Engineer: Which surface does the binder cover?

Analyst: A patch of helices, strands and loops on DNA-deoxyinosine glycosylase, a DNA repair enzyme from Pseudomonadota. The binder is a 75-residue minibinder that lays two helices across it. Every structure and outcome here is computed rather than measured.

Engineer: The target sequence is: MGLGERLGGGPGAVSDELKRSFPPVAGPDTRVLVLGSLPGERSLAERRYYAHPQNQFWRLMSPVAGQDLVPLPYEARLAALRVAGIGLWDVVAQARRTGSSDAAIRDLAANDLASLVATLPQLRAIGFNGGTALRHGMAQLGAAANGYAIVPLPSSSPLHTVGVAAKQAAWLALANYL

The starting binder is: MSKSKKKEIEMEAEIPLLKTLLPLAKKDLKEARKKSHEGSPEIAELINFLEAAIEIYTKRLAYVKKKYKENRAAQ

The two are predicted to dock like this:
């Protein structure tokens, strides 16, 4: 038995099985909703939003939430977001995917974004984390998007196609709506 | 604070925010386009994202300016 058995044989091994996003984190005081596409493999395995240690989400959200989220345990991160008026969800309800790349997503079923946002009386802005979330989310919302500020967010994924300063400025724009 | 006054303050803050974000996105798009001949799928996706963001910021800025003027006229 080698290390590979523990890495390759466990739940979440690279496969083309059906993958499902998590329930929304939102409530009556939510002012800003941040939507990704579909959780990555580490996030699915741990059942935690943005679990991969190289994902920049918690670092980028810290100035938005007004406190350093990075050292907090996961449940405290969620509590801090809620207190700040920040909700989370994803635009894809379920899909097939090999690996964690948005380009590999197939057989997509969308979440009902319009129904969720209709239940959030304080909602002011919707941030879309990455291009896949932006494209699918705007298509799903249709005319309902006109009621909200739409904040495109350069992906928190560690793929570094945009400088850190520009990425942080776009994410910090969310704070204007809290 | 009245609902109308609160809305006016929010629109006043959003206008300079969008006026900051829009040129940054345009600068990033210009830089990404310089690299587009390299054929990278990541650069192509970034260009698509930035084009969508610029359109969104442009439309939102026009909308907020119009609503701000309308709210002032109604007072």
């Amino acid at each position: 038995m080698g290390l590979g058995e523990r890495l390759g044989g466990g739940p979440g091994a690279v496969s083309d099985e059906l993958k499902r996003s998590f329930p929304p984190v939102a409530g009556p005081d939510t002012r800003v909703l941040v939507l990704g596409s579909l959780p990555g493999e580490r996030s699915l395995a741990e059942r935690r939003y943005y679990a991969h240690p190289q994902n920049q989400f918690w670092r980028l959200m810290s100035p938005v939430a007004g406190q350093d989220l990075v050292p907090l345990p996961y449940e405290a991160r969620l509590a801090a977001l809620r207190v700040a008026g920040i909700g989370l969800w994803d635009v894809v309800a379920q899909a097939r995917r090999t690996g964690s790349s948005d380009a590999a997503i197939r057989d997509l079923a969308a979440n009902d974004l319009a129904s969720l946002v209709a239940t959030l009386p304080q909602l002011r802005a919707i941030g879309f984390n990455g291009g896949t979330a932006l494209r699918h989310g705007m298509a799903q919302l249709g005319a309902a998007a006109n009621g909200y500020a739409i904040v495109p967010l350069p992906s928190s994924s560690p793929l570094h196609t945009v400088g850190v300063a520009a990425k942080q400025a776009a994410w910090l724009a969310l704070a204007n709506y809290l | 604070m009245s609902k109308s006054k609160k809305k006016e303050i929010e629109m006043e803050a959003e206008i300079p925010l969008l006026k900051t974000l829009l040129p940054l996105a345009k600068k990033d798009l210009k830089e990404a386009r310089k690299k587009s001949h390299e054929g990278s799928p990541e650069i192509a996706e970034l260009i698509n994202f930035l084009e969508a963001a610029i359109e969104i910021y442009t439309k939102r800025l026009a909308y907020v300016k119009k609503k701000y003027k309308e709210n002032r006229a109604a007072q």

The first round makes Ala13Arg and Asp28Glu in the binder's first helix. What happens?

Analyst: The pair ranks better and becomes the parent, the best design so far, on which new mutations are made. Ala13 only grazes target Asn176, whereas arginine hydrogen-bonds to both its side chain and backbone. Glu28, a carbon longer than aspartate, reaches target Val162, Ala166 and the Gly163 backbone. Added reach at either position could explain the gain.

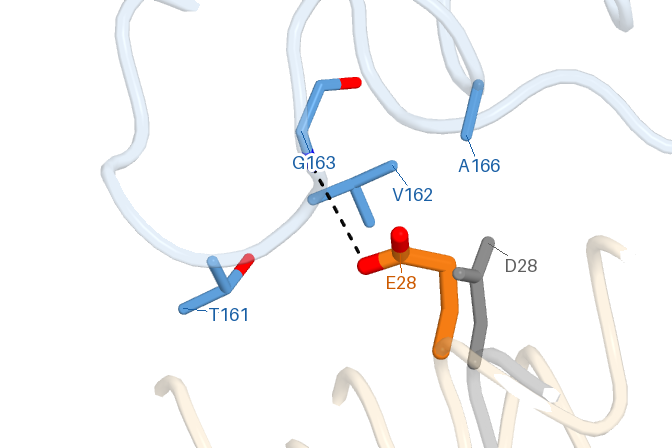
Asp28Glu near target Val162, Gly163 and Ala166, with the old side chain gray, the new one orange and target residues blue. Only one of the repeated predictions is pictured each time, with dashes for its possible hydrogen bonds; only those that persist from model to model count as bonds in the text.

Engineer: What about Ala25Asn, Glu28Ala and His37Gly?

Analyst: Predicted binding is essentially unchanged, so the parent stays. Binder positions 25 and 37 make no lasting contact before or after. Ala28 gives up all the glutamate's contacts, which suggests they contribute little.

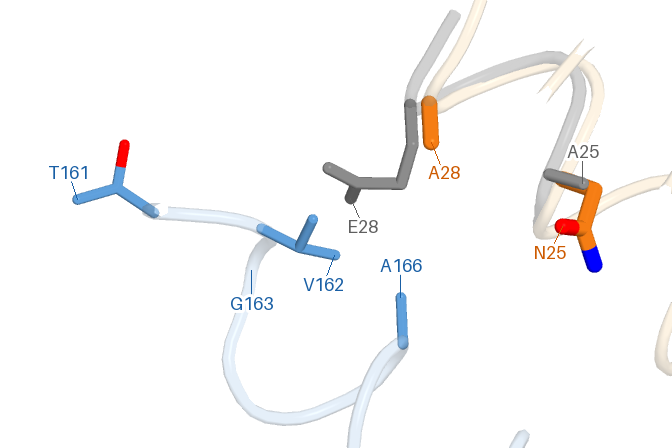
Glu28Ala and Ala25Asn, with target Val162, Gly163 and Ala166.

Engineer: And Tyr57Phe with Lys69Arg, in the second helix?

Analyst: They rank far worse. Phenylalanine still lies against target Pro152, and binder position 69 stays off the interface, yet binder Glu14 loses target Tyr177. The missing hydroxyl may matter, but the local contacts don't explain the drop.

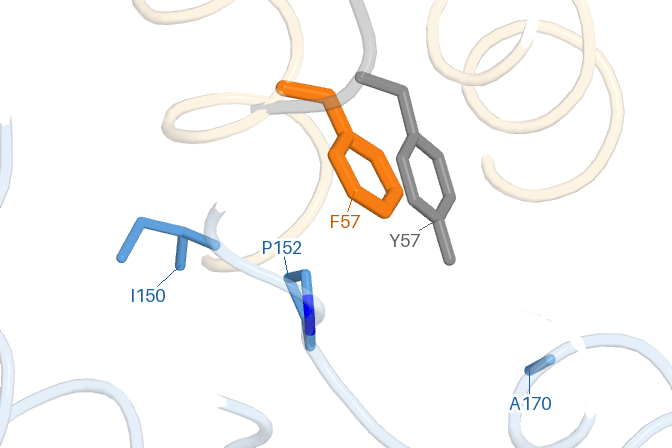
Tyr57Phe beside target Ile150, Pro152 and Ala170.

Engineer: How do Leu24Val and Ile56Val fare?

Analyst: They are expected to hurt badly. Binder Leu24 only brushes target Ala169, and valine loses even that. Ile56 nestles among target Leu134, Ile150 and Pro152; the shorter valine trades Pro152 for Met138 as the binder shifts and loses Tyr177. That hydrophobic patch may need isoleucine's shape.

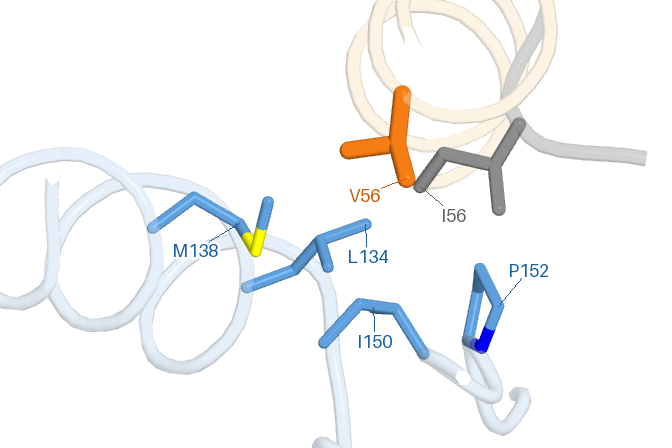
Ile56Val among target Leu134, Met138, Ile150 and Pro152.

Engineer: What comes of Glu14Ile and Arg60Gln?

Analyst: Predicted binding is sharply reduced. Isoleucine still touches target Tyr177 but cannot accept the hydrogen bond that glutamate does. Gln60 exchanges arginine's contact with target Ala149 for a hydrogen bond to the Ile150 backbone. Either loss could be responsible.

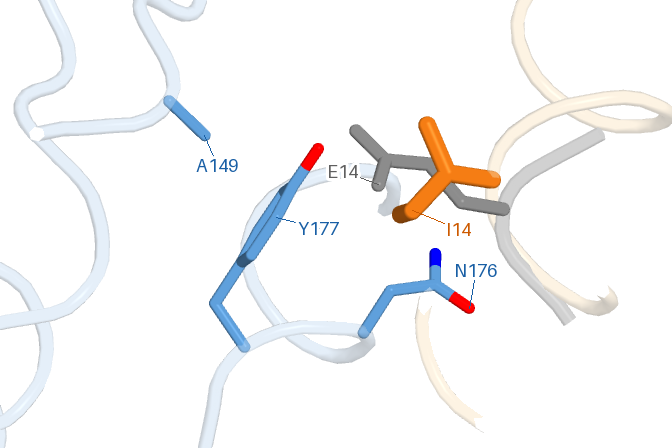
Glu14Ile near target Ala149, Asn176 and Tyr177.

Engineer: Suppose we make Leu17His and Leu46Asp.

Analyst: That ranks worse. Binder Leu17 rests against target Ala173 and Asn176; histidine keeps Ala173, adds Leu172, and hydrogen-bonds to Asn176 and the Ala169 backbone. Asp46 leaves target Thr161 and Val162 to bond with His160. The new bonds may not repay the cost of stripping water from polar groups.

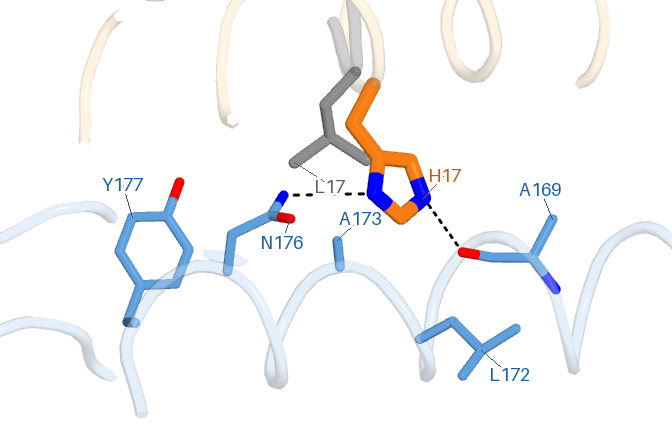
Leu17His with target Ala169, Leu172, Ala173, Asn176 and Tyr177.

Engineer: What do Arg13Gln, Leu21Met and Arg60Thr do?

Analyst: They are predicted to weaken binding greatly. The binder moves, and the three positions lose target Asn176, Ala173 and Ala149, respectively. Both arginine replacements are shorter, so lost reach is plausible, though no single mutation is isolated.

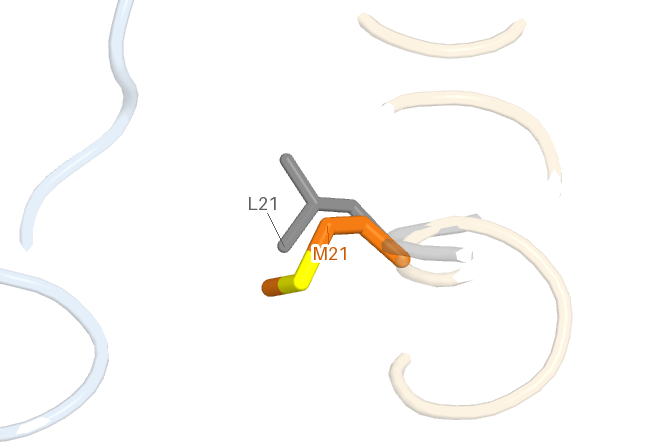
Leu21Met, with the old binder laid onto the new pose and no target residue close enough to draw.

Engineer: How about Leu17Val, Glu45Val and Ala53Val?

Analyst: The calculation strongly disfavors them, and the binder shifts. Val17 keeps target Asn176 but loses Ala173. Val45 has no charge to sustain glutamate's salt bridge with target Arg135. Val53 touches target Pro152 as alanine does, though its extra bulk might crowd the fit.

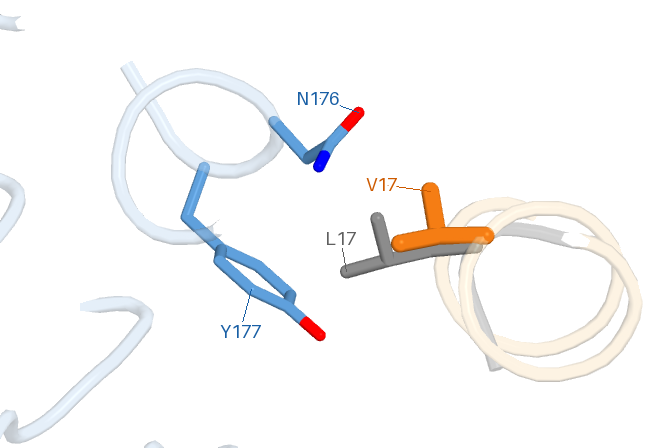
Leu17Val near target Asn176 and Tyr177, with the old binder laid onto the new pose.

Engineer: And Leu17Tyr, Glu28Asp and Ile56Leu?

Analyst: These rank far worse. Tyr17 keeps target Ala173 but loses Asn176, and Asp28 falls out of contact. Leu56 trades target Leu134 for Met138 in a displaced pose. Both replacements of binder Ile56 accompany such a move, hinting that hydrophobicity alone is insufficient there.

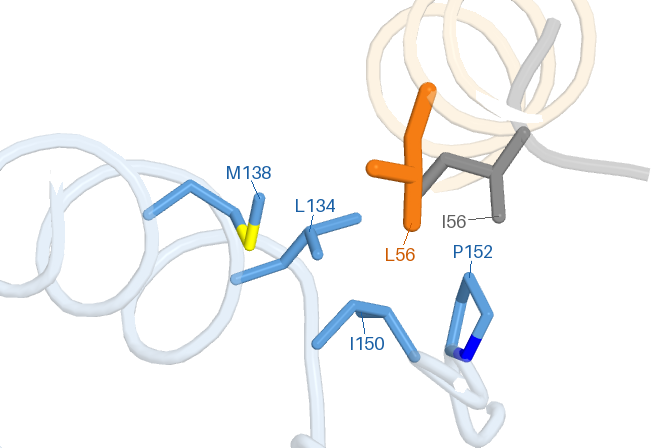
Ile56Leu among target Leu134, Met138, Ile150 and Pro152.

Engineer: What follows from Glu14Val and Leu46Phe?

Analyst: Predicted binding is greatly reduced. Val14 touches target Tyr177 without the hydrogen bond, as isoleucine does. The larger Phe46 keeps target Val162 and swaps Thr161 for His160, while binder Ile56 loses target Ile150. The missing bond is a recurring suspect, but the ring could also contribute.

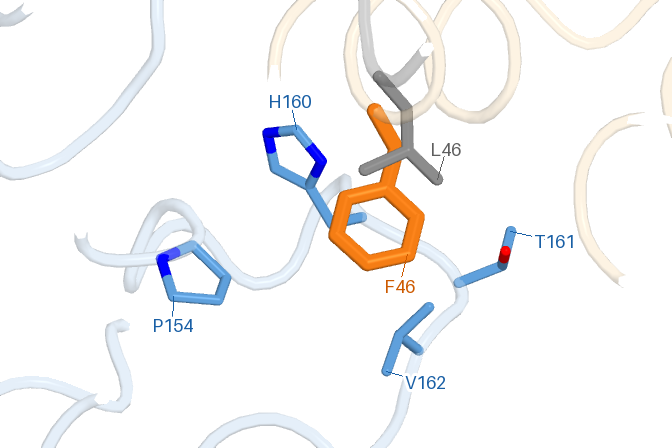
Leu46Phe beside target Pro154, His160, Thr161 and Val162.

Engineer: What is the result of Glu28Asp, Leu46Lys and Phe49Pro?

Analyst: They are expected to hurt severely, and the binder cannot be placed reliably. In the parent, Phe49 spreads over target Gly130, Leu134, Pro152, Leu153 and Pro154. Proline removes that ring and tends to break helices, making it a likelier cause than shortening Glu28 or charging position 46.

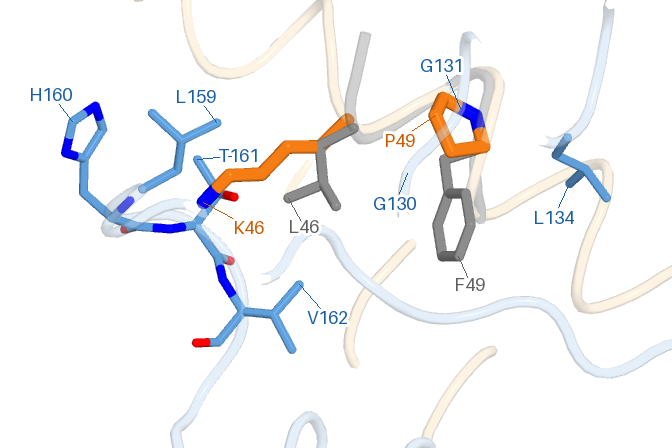
Phe49Pro and Leu46Lys laid onto the parent's pose, near target Gly130, Gly131, Leu134 and Leu159 through Val162.

Engineer: And the neighboring mutations Arg13Asp and Glu14Trp?

Analyst: They rank much worse. The short, acidic Asp13 loses target Asn176, and bulky Trp14 leaves target Tyr177 for Ala149. The binder slides, perhaps because its first helix has lost the hydrogen bonds at both positions.

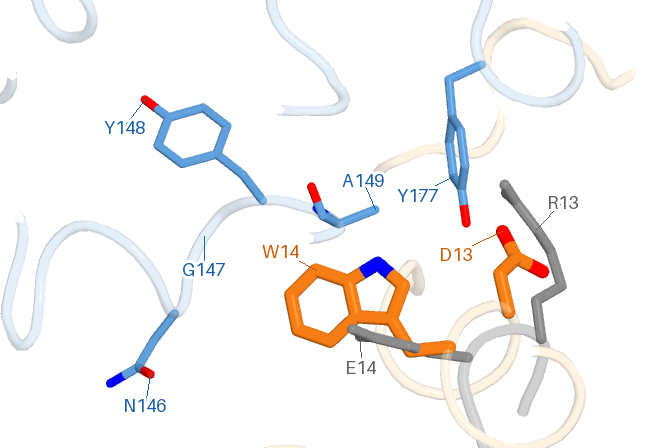
Glu14Trp and Arg13Asp near target Asn146 through Ala149 and Tyr177, with the old binder laid onto the new pose.

Engineer: Where do Glu28Gly and Arg60Leu lead?

Analyst: They are heavily disfavored, with no dependable placement of the binder. Alanine is tolerated at binder position 28, so suspicion falls on removing Arg60 from target Ala149, although glycine could also loosen the first helix.

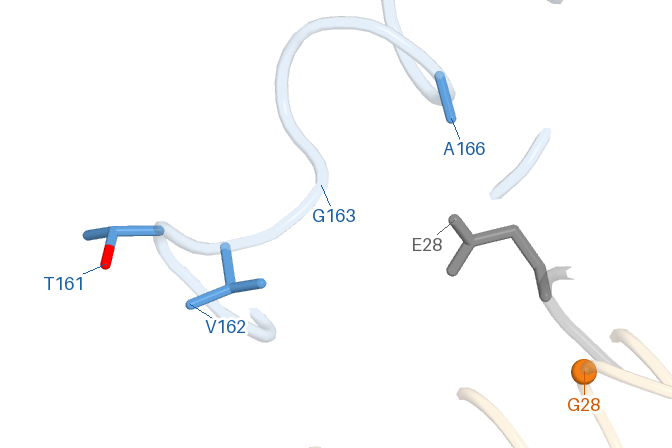
Glu28Gly near target Thr161, Val162, Gly163 and Ala166.

Engineer: What about Pro23Arg, Glu42Gln and Leu46Ala?

Analyst: Predicted binding is improved, and this becomes the parent. The contacts don't explain it: binder position 23 stays off the target, Gln42 loses a faint touch with target Leu159, and Ala46 gives up target Thr161 and Val162. Replacing proline may steady the first helix, but the three effects cannot be separated.

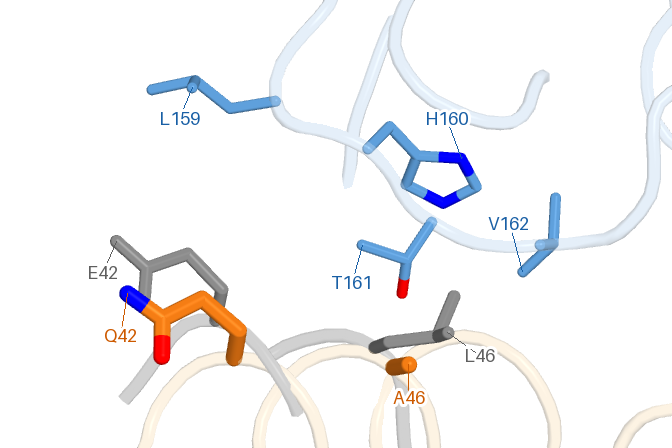
Leu46Ala and Glu42Gln beside target Leu159, His160, Thr161 and Val162.

Engineer: How do Leu21Met and Glu28Gln compare with that parent?

Analyst: They rank about the same and are not kept. Met21 retains leucine's contact with target Ala173 and adds Ala169, while Gln28 only skims target Ala166. With methionine tolerated here, the earlier drop involving it more likely reflects the two lost arginines.

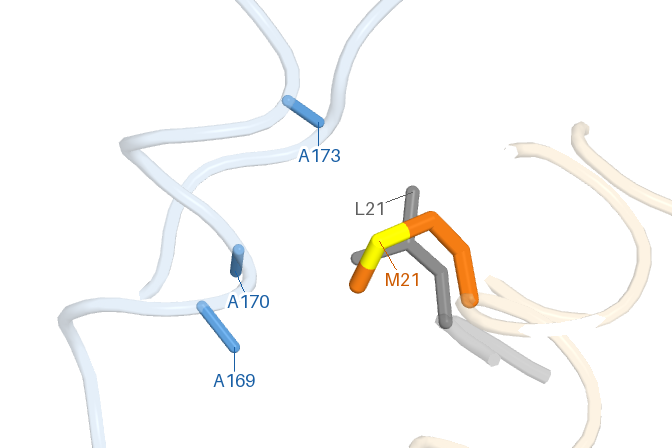
Leu21Met beside target Ala169, Ala170 and Ala173.

Engineer: And Glu10Arg with Leu17Ile?

Analyst: Predicted binding holds about level, so the parent stands. Binder Glu10 hardly meets target Arg124 in this parent; arginine lies against it, like charges together, with no evident net cost. Ile17 keeps target Ala173 and Asn176, probably because it matches leucine's size and hydrophobicity.

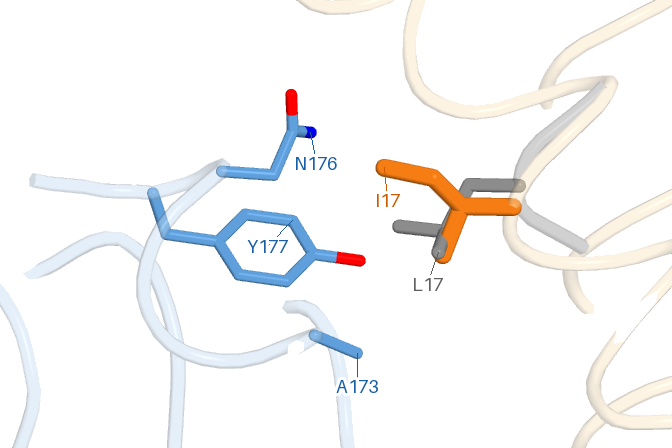
Leu17Ile with target Ala173, Asn176 and Tyr177.

Engineer: What happens with Glu28Arg and Phe49Leu?

Analyst: The pair is predicted to weaken binding. Arg28 scarcely reaches target Ala166. Leu49 keeps target Pro152 and Pro154 but loses the ring's contacts with Gly130, Gly131, Leu134 and Leu153. That smaller footprint is the likelier cause, since glycines leave an open surface that suits a flat ring.

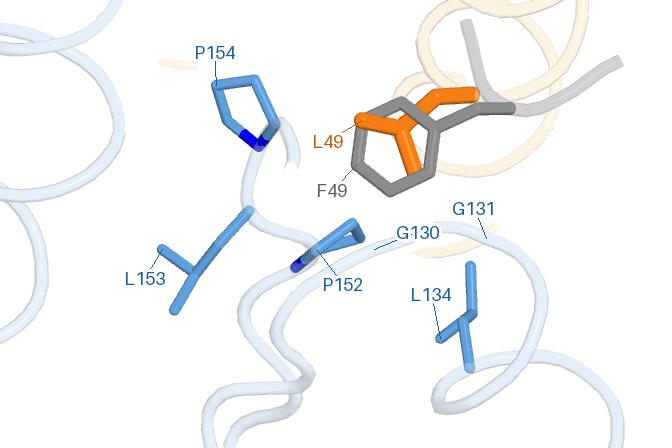
Phe49Leu over target Gly130, Gly131, Leu134, Pro152, Leu153 and Pro154.

Engineer: And Glu14Leu, Glu45Gln and Arg60Ile?

Analyst: They rank far worse, leaving the binder's position uncertain. Leu14 cannot hydrogen-bond to target Tyr177, neutral Gln45 cannot form a salt bridge with target Arg135, and Ile60 lacks the length of the arginine that meets target Ala149. Any of these could contribute.

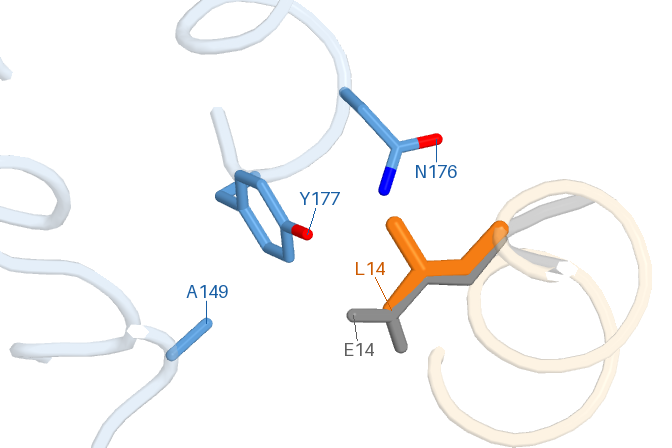
Glu14Leu laid onto the parent's pose, near target Ala149, Asn176 and Tyr177.

Engineer: Which design comes out best overall?

Analyst: The one carrying Ala13Arg, Pro23Arg, Asp28Glu, Glu42Gln and Leu46Ala. It ranks far better than the start, with a confidently predicted interface. Its sequence is: MSKSKKKEIEMEREIPLLKTLLRLAKKELKEARKKSHEGSPQIAEAINFLEAAIEIYTKRLAYVKKKYKENRAAQ

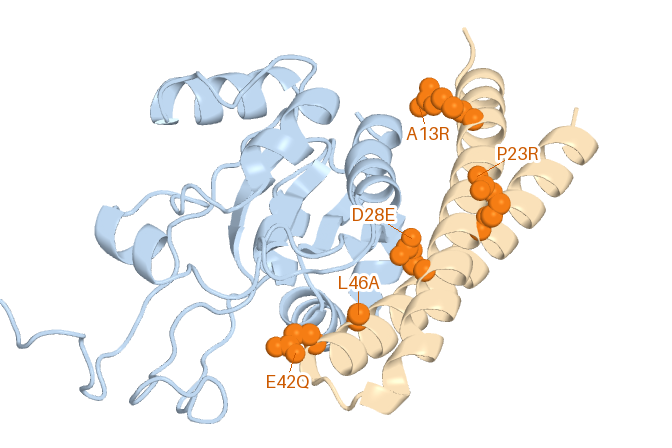
The final complex, with the target pale blue, the binder pale orange and side chains that differ from the start as orange spheres.

Engineer: So what does this target want from a binder?

Analyst: The predictions favor a hydrophobic center with polar contacts around it. On the binder's second helix, that means aromatic Phe49 and branched Ile56 over target Leu134 and Pro152, with small Ala53 and Tyr57 alongside. Acidic Glu45 pairs with target Arg135, and long Arg60 reaches target Ala149.

On the first helix, they favor Arg13 and Glu14 hydrogen-bonding to target Asn176 and Tyr177, with medium-sized hydrophobic residues near target Ala173: leucine or isoleucine at 17, leucine or methionine at 21. Binder position 28 is fairly permissive, and alanine suffices at 46.

They disfavor hydrophobic replacements for Glu14, shortening Arg13 or Arg60, neutralizing Glu45, shrinking Phe49, and even conservative swaps at Ile56 or Tyr57. Since every round combines mutations, each single-position preference remains an inference.